# Substitutions in a minibinder against phycocyanobilin lyase CpcT

The target is phycocyanobilin lyase CpcT from Picosynechococcus sp.

Target sequence: MSHSTDAHTLARWMAGEFSNEAQALANPPLWAHIKVCMRPLPNQFFDGYGLYLEQAYSSDTSAPYRLRLFHIKPVDDHMELVHYKPKDDAKTKYMGAARNPAMMQHFDMADLDPMPGCDMIVTWSGTSFKGTVQAGKGCRVVRYNKESYLDNSFEITDNALISIDRGRDPVTNEILWGSLAGAFEFEKINNFSGEVQPH

Starting binder sequence: MKKYKKENYLNFIKGIKSILKNGPLSEEDKELAEKQKEYIEKVVNADPKEKLKLLLDKKYMEIAKKILEEFTLYQ

The predicted pose of the binder on its target:
């Protein structure tokens, strides 16, 4: 069965709390122990499936360092994962909502910045969904006064998430920062797929 | 630690070398990255008893945490 445009299944697999504890404990000190917590957005927030993400060090899940909203859009023979983040002045309203989903009733599109060039192309591999940042080097971030483009990717199944975060020089394509020892290997430690309502 | 996997440590050294060569690092961050590279090189070259001693060394673990926070986690 092909899932190439199956946004419902992708949303259900993304909906969970994920941890790389096994990887971090087996390989000190090569990977930090990270938790990623994703929950479905209210059904009317986007036209179609959406998720809210918080990513934090396992030692302080109350202070996530990354907040994102995703809109899953089926397109022809694949899907796009459209990226948003809360505006800086709205972060307090959002922080913690992945672990207290009642807070999402107050989420508003006016609070969000789109992240142009940062959307991911999601394809079905036959056993997993694989995502990569769209072509064109358009997802730009500045770190230490140097611009890089994000060359991020992930692979997800019903119980696991593998992700690579890295930034590259727009001219040379050389890696400037990112996953040093390799991909993060997350396991789903709490399943929120039942919270995903059909559209 | 249940099982030492040398390849992961070698990949980490390769990654730090790339960041040292190409990355947008302050002078302070270059010093930290160099210290971390040397530490992981010591781990790779040590016998099993010394590896454990090195991996329990609080000073090196604090440097490792700072490097991970500064260079691998963005967004």
């Amino acid at each position: 069965m092909s899932h190439s445009t199956d946004a419902h299944t992708l949303a259900r697999w993304m909906a969970g709390e994920f941890s790389n504890e096994a990887q971090a404990l087996a390989n000190p000190p090569l990977w930090a122990h990270i938790k990623v917590c994703m929950r479905p957005l209210p059904n009317q927030f986007f036209d179609g499936y959406g998720l809210y993400l918080e990513q934090a060090y396992s030692s302080d899940t109350s202070a996530p360092y990354r907040l994102r909203l995703f809109h899953i859009k089926p397109v022809d023979d694949h899907m796009e994962l459209v990226h948003y983040k809360p505006k800086d002045d709205a972060k307090t309203k959002y922080m913690g909502a992945a672990r207290n989903p009642a807070m999402m009733q107050h989420f508003d599109m006016a609070d969000l910045d789109p992240m142009p060039g940062c959307d991911m192309i999601v394809t079905w591999s036959g056993t997993s969904f694989k995502g990569t940042v769209q072509a064109g080097k358009g997802c730009r971030v500045v770190r230490y006064n140097k611009e890089s483009y994000l060359d991020n990717s992930f692979e997800i199944t019903d119980n696991a998430l593998i992700s690579i975060d890295r930034g590259r020089d727009p001219v040379t394509n050389e890696i400037l920062w990112g996953s040093l020892a390799g991909a993060f290997e997350f396991e789903k430690i709490n399943n929120f797929s039942g919270e995903v309502q059909p559209h | 630690m249940k099982k030492y996997k040398k390849e992961n440590y070698l990949n980490f050294i390769k990654g730090i070398k790339s960041i040292l060569k190409n990355g947008p690092l302050s002078e302070e961050d270059k010093e930290l990255a160099e210290k971390q590279k040397e530490y992981i090189e010591k781990v790779v070259n040590a016998d099993p008893k010394e590896k454990l001693k090195l991996l329990l060394d609080k000073k090196y673990m604090e440097i490792a945490k700072k490097i991970l926070e500064e260079f691998t986690l963005y967004q």

All structures and binding changes here are computational predictions, not experimental observations.

## N11V/F12M/G23F

Binder Asn11 rests against target Ala181, neighbouring Phe12 on helix 1 covers target Leu30, Leu180 and Ala181, and Gly23 grazes target Leu176. This mutant is predicted to bind less strongly, so the start remains the working design.

Val11 makes little contact, Met12 keeps the same partners, and Phe23 reaches target Arg143, Tyr144, Lys146 and Leu176. Helix 1 loses hydrogen bonds to target Asn27 and Pro28, which may outweigh the gains.

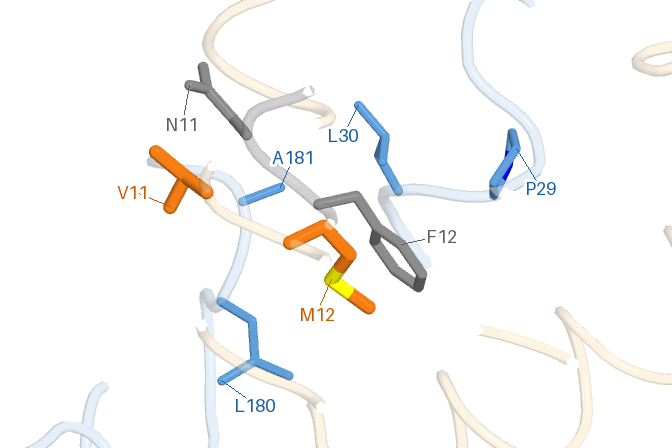
N11V and F12M beside target Leu30, Leu180 and Ala181, with old side chains gray, new ones orange and target residues blue. These views use one predicted model apiece and draw its polar contacts as dashes; the description keeps to bonds found in a majority of the models.

## G23N/I40L/E69K

Gly23, in a binder loop, skims target Leu176, while Ile40 on helix 2 meets target Pro29 and Glu69 on helix 4 meets target Tyr57. The mutant is predicted to bind far better and becomes the working design.

Asn23 hydrogen-bonds to the backbone of target Leu176, Leu40 spans target Pro29 and Leu30, and Lys69 stays on Tyr57. An anchored loop and broader hydrophobic packing are plausible reasons, though no substitution is tested alone.

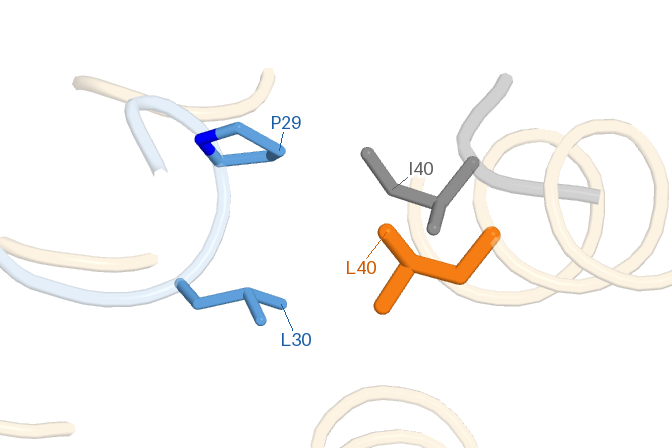
I40L beside target Pro29 and Leu30.

## T72N/Y74L

In the binder's tail, Thr72 touches target Leu180, while Tyr74 lies against target Arg66, Leu150, Asp165 and Trp177 and hydrogen-bonds to Arg68. The modelled interaction suffers badly, and both substitutions are dropped.

The binder shifts, leaving Leu74 on target Leu180. Asn72 gains a backbone hydrogen bond to target Arg143, but binder Glu70 and Phe71 lose theirs to target Arg143 and Gly178. The tail appears to slip out of register.

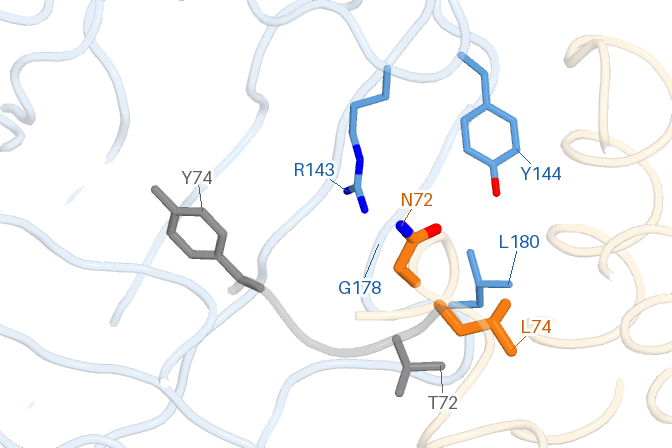
T72N/Y74L near target Arg143, Gly178 and Leu180, with the old binder overlaid on the new pose.

## N23F/T72L

Binder Asn23 bonds to the backbone of target Leu176, and Thr72 contacts target Leu180. With these substitutions, binding is expected to weaken sharply, so neither is kept.

Phe23 spreads over target Arg143, Tyr144, Lys146, Leu176 and Trp177, and Leu72 meets target Gly178 and Phe184. The added packing may not repay the lost hydrogen bond, although replacing Thr72 could also be responsible.

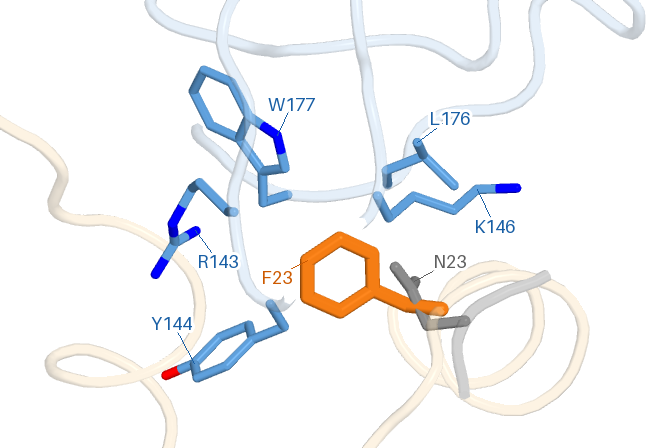
N23F among target Arg143, Tyr144, Lys146, Leu176 and Trp177.

## K2L/S18N/I19M

Binder Lys2 touches target Ala26 and forms a salt bridge with Glu185. On helix 1, Ser18 bonds to the backbone of target Ile175, and Ile19 contacts target Leu176 and Leu180. Predicted recognition is essentially intact, and the working design stands.

Leu2 finds target Pro28, and binder Lys3 pairs backbones with target Ala26. Asn18 and Met19 largely disengage, so gains and losses may cancel.

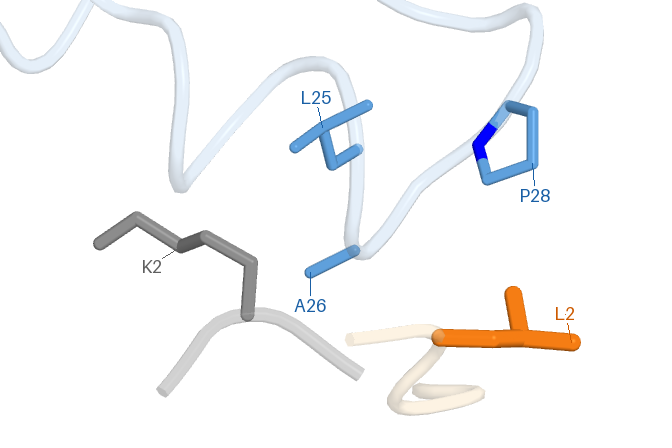
K2L near target Leu25, Ala26 and Pro28, with the old binder overlaid on the new pose.

## Q36Y/E70Y

Binder Gln36 brushes target Pro29, and Glu70 hydrogen-bonds through its backbone to target Arg143 and Tyr144. This mutant is expected to bind about as strongly and is not carried forward.

Tyr70 keeps both bonds, which need no particular side chain. Tyr36 packs against target Pro29 and bonds to its backbone, but binder Tyr39 and Leu40 leave that proline, suggesting an even trade.

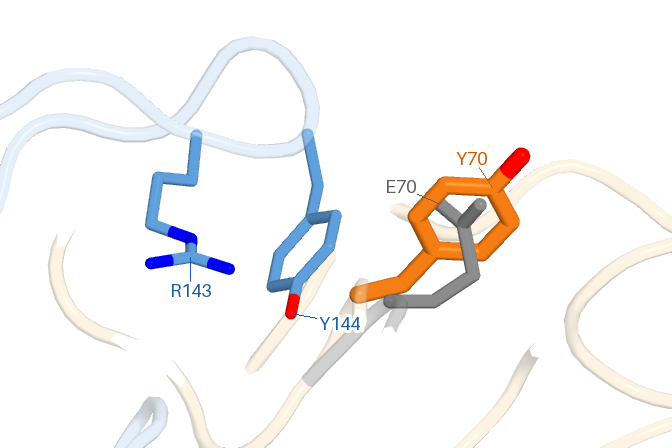
E70Y beside target Arg143 and Tyr144.

## K69Y

Binder Lys69 lies against target Tyr57. The mutant is predicted to bind worse, so lysine stays.

Tyr69 touches target Ala32 as well as Tyr57. However, binder Leu73 loses Ala32, and Tyr74 loses its hydrogen bond to target Arg68. The ring may crowd the tail where a flexible side chain fits.

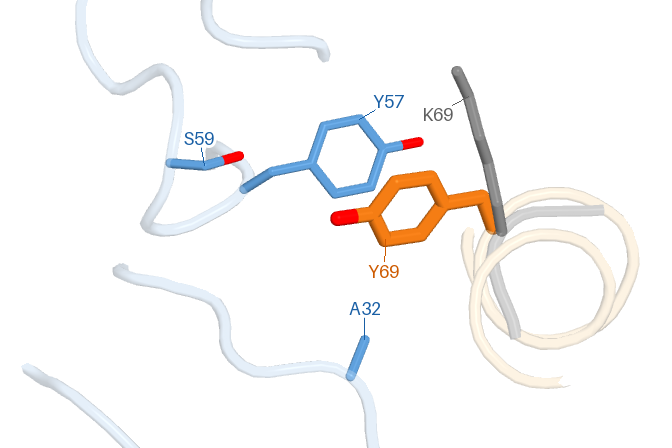
K69Y beside target Ala32, Tyr57 and Ser59.

## K2I/F12A/Y74G

Binder Lys2 contacts target Ala26 and Glu185, Phe12 covers target Leu30, Leu180 and Ala181, and Tyr74 occupies the site around target Arg66 and Trp177. The computed interaction suffers, and the mutant is set aside.

Ile2 reaches target Pro28, but Ala12 and Gly74 make only faint contact. Removing two aromatic side chains likely leaves the interface underpacked, though their effects cannot be separated.

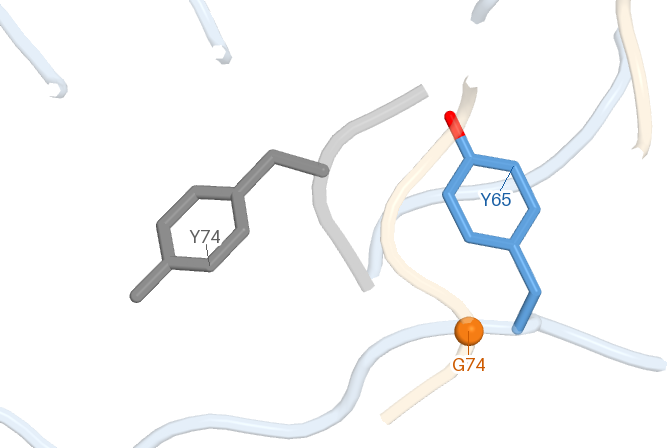
Y74G near target Tyr65, with the old binder overlaid on the new pose.

## L25W/E70F/Q75W

Binder Leu25 touches target Tyr144, the Glu70 backbone bonds to target Arg143 and Tyr144, and Gln75 rests on target Tyr65. Introducing these aromatics is expected to weaken binding greatly, and none is retained.

Trp25 and Phe70 both meet target Tyr144, while Trp75 reaches target Met38, Leu53, Met120 and Phe154. Binder positions 70 and 71 lose their backbone hydrogen bonds, so accommodating the bulk may pull the tail from its anchors.

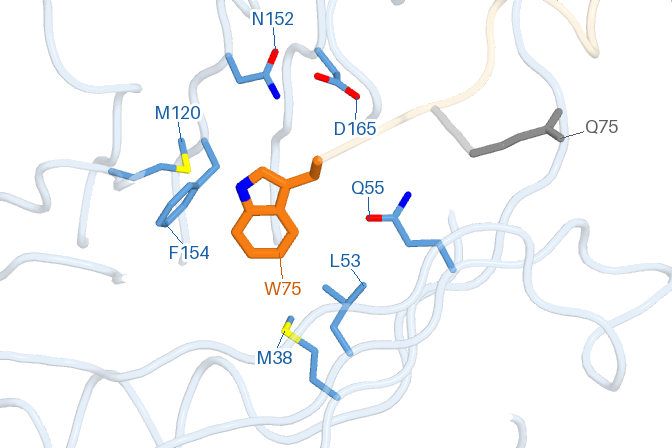
Q75W among target Met38, Leu53, Met120 and Phe154, with the old binder overlaid on the new pose.

## S18N/Q36H/Y39K

Binder Ser18 bonds to target Ile175, while Tyr39 and, more lightly, Gln36 touch target Pro29. Modelled recognition is poorer, leaving the working design unchanged.

Asn18 loses the bond, His36 remains marginal, and Lys39 has no stable partner. Binder Leu40 and Met61 also leave target Pro29, so the cost may come from uncovering its nonpolar ring.

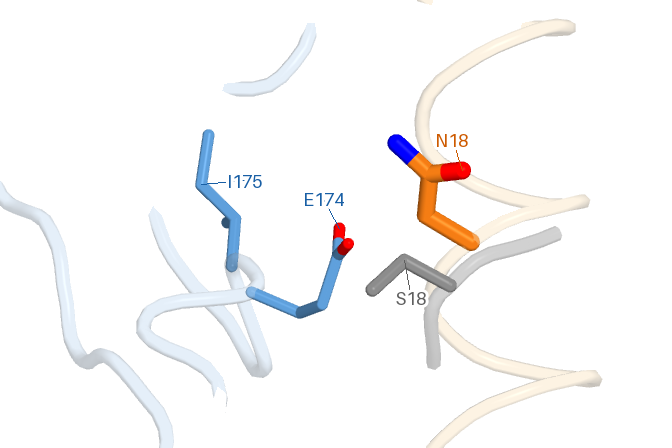
S18N beside target Glu174 and Ile175.

## N8Y/S18L/Y74V

Binder Asn8 touches target Trp31, Ser18 bonds to target Ile175, and Tyr74 packs around target Trp177 while bonding to Arg68. The mutant is expected to bind about as strongly and is not adopted.

Tyr8 adds target Asn27, Leu18 hardly engages, and Val74 retains target Arg66, Asp165 and Trp177. New polar contacts from binder Lys21 and Asn22 to target Glu174 may offset the lost bonds. In this combination, tyrosine at 74 looks replaceable.

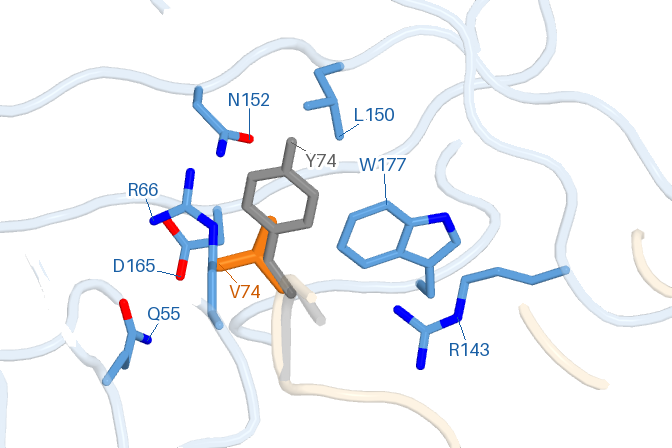
Y74V near target Arg66, Leu150, Asp165 and Trp177.

## K2I

Binder Lys2 rests on target Ala26 and pairs with Glu185. The mutant is predicted to bind better and becomes the working design.

Ile2 packs against target Pro28, and binder Lys3 gains a backbone hydrogen bond with target Ala26. That arrangement seems worth more than the salt bridge. It also appears in the earlier K2L and K2I combinations, where the accompanying substitutions may mask its benefit.

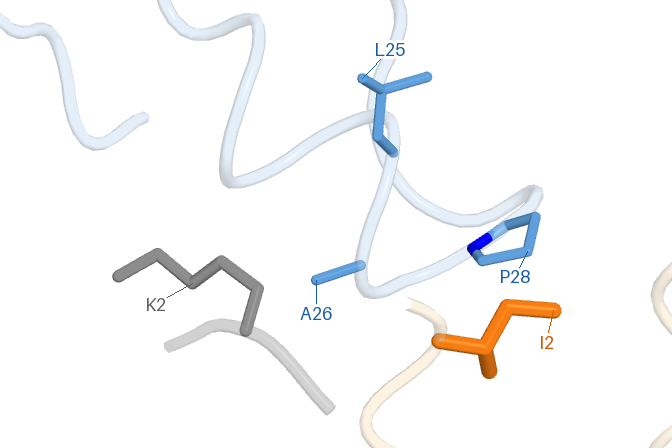
K2I near target Leu25, Ala26 and Pro28, with the old binder overlaid on the new pose.

## A64S/I67F

On binder helix 4, Ala64 touches target Pro29, while Ile67 has no consistent target partner. With this pair, binding is expected to improve slightly, and both join the working design.

Ser64 stays on target Pro29, and Phe67 reaches target Leu180. Extra hydrophobic coverage could explain the small gain, but neither substitution is isolated.

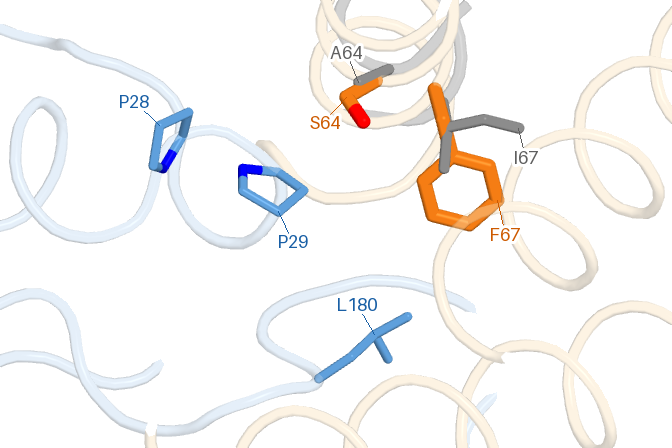
A64S/I67F beside target Pro28, Pro29 and Leu180.

## L68F

Binder Leu68 sits against target Leu30, Trp31 and Ala32. Predicted recognition is about the same, so leucine stays.

Phe68 keeps those partners and adds target Pro29, while binder Leu40 loses target Leu30. The site seems to accept a larger hydrophobe without rewarding it.

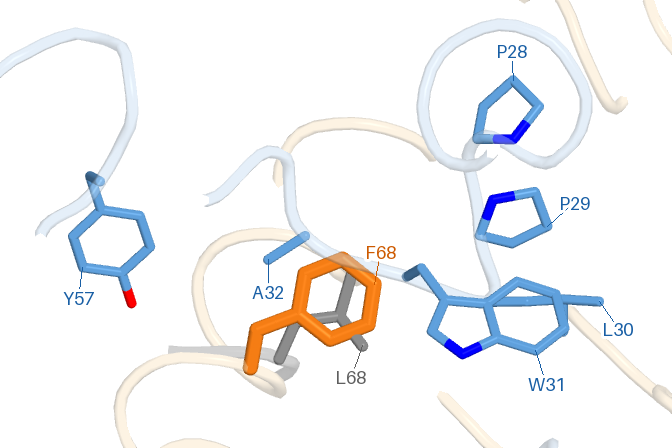
L68F beside target Pro29, Leu30, Trp31 and Ala32.

## L68I

Binder Leu68, against target Leu30, Trp31 and Ala32, now becomes its beta-branched isomer. This mutant is predicted to bind about as strongly and is not kept.

Ile68 holds target Leu30 and Trp31 but gives up Ala32. All three side chains tried here cover the first two residues, which may be all this position requires.

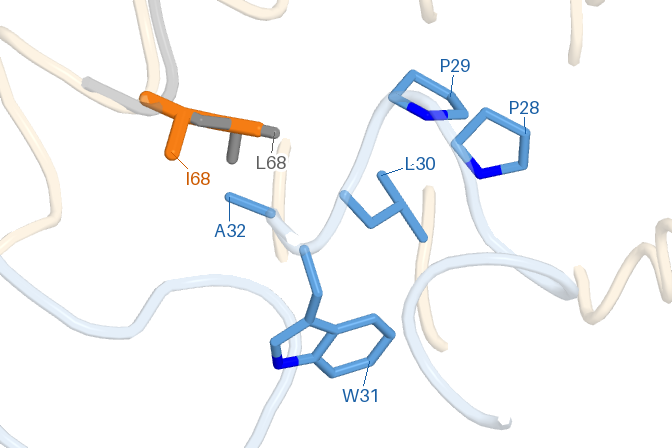
L68I beside target Leu30, Trp31 and Ala32.

## The final design and what the predictions favor

The best design is K2I/G23N/I40L/A64S/I67F/E69K, predicted to bind far better than the start, with a confidently modelled interface.

Final sequence: MIKYKKENYLNFIKGIKSILKNNPLSEEDKELAEKQKEYLEKVVNADPKEKLKLLLDKKYMEISKKFLKEFTLYQ

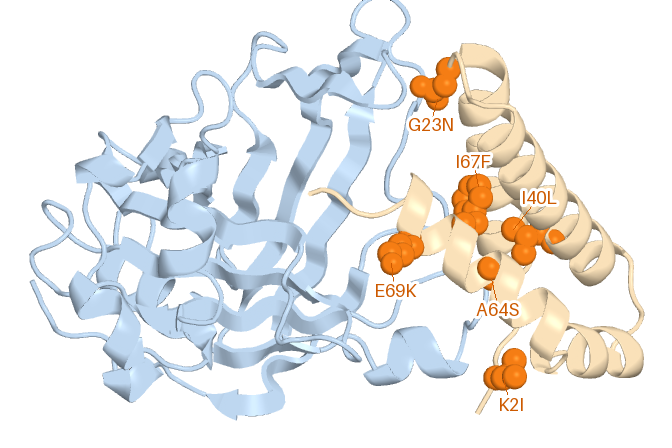
The final complex, with the target pale blue, the binder pale orange and side chains that differ from the start as orange spheres.

The predictions favor hydrophobic cover over the target loop from Pro28 to Ala32, supplied by binder Ile2, Tyr39, Leu40 and a leucine, isoleucine or phenylalanine at 68. Binder Phe12, Ile19 and Phe67 similarly surround target Leu180. The best designs have a small hydrogen-bonding residue, asparagine, at binder position 23, and flexible lysine is preferred to tyrosine at 69.

They also favor keeping the backbone of binder residues 70 and 71 bonded to target Arg143, Tyr144 and Gly178, with Thr72 retained and a side chain at 74 that packs against target Arg66 and Trp177. Although the evidence comes from combined substitutions, they argue against phenylalanine at 23, lysine at 39, stripping the side chains from 12 and 74, and adding bulk that costs the tail its backbone hydrogen bonds.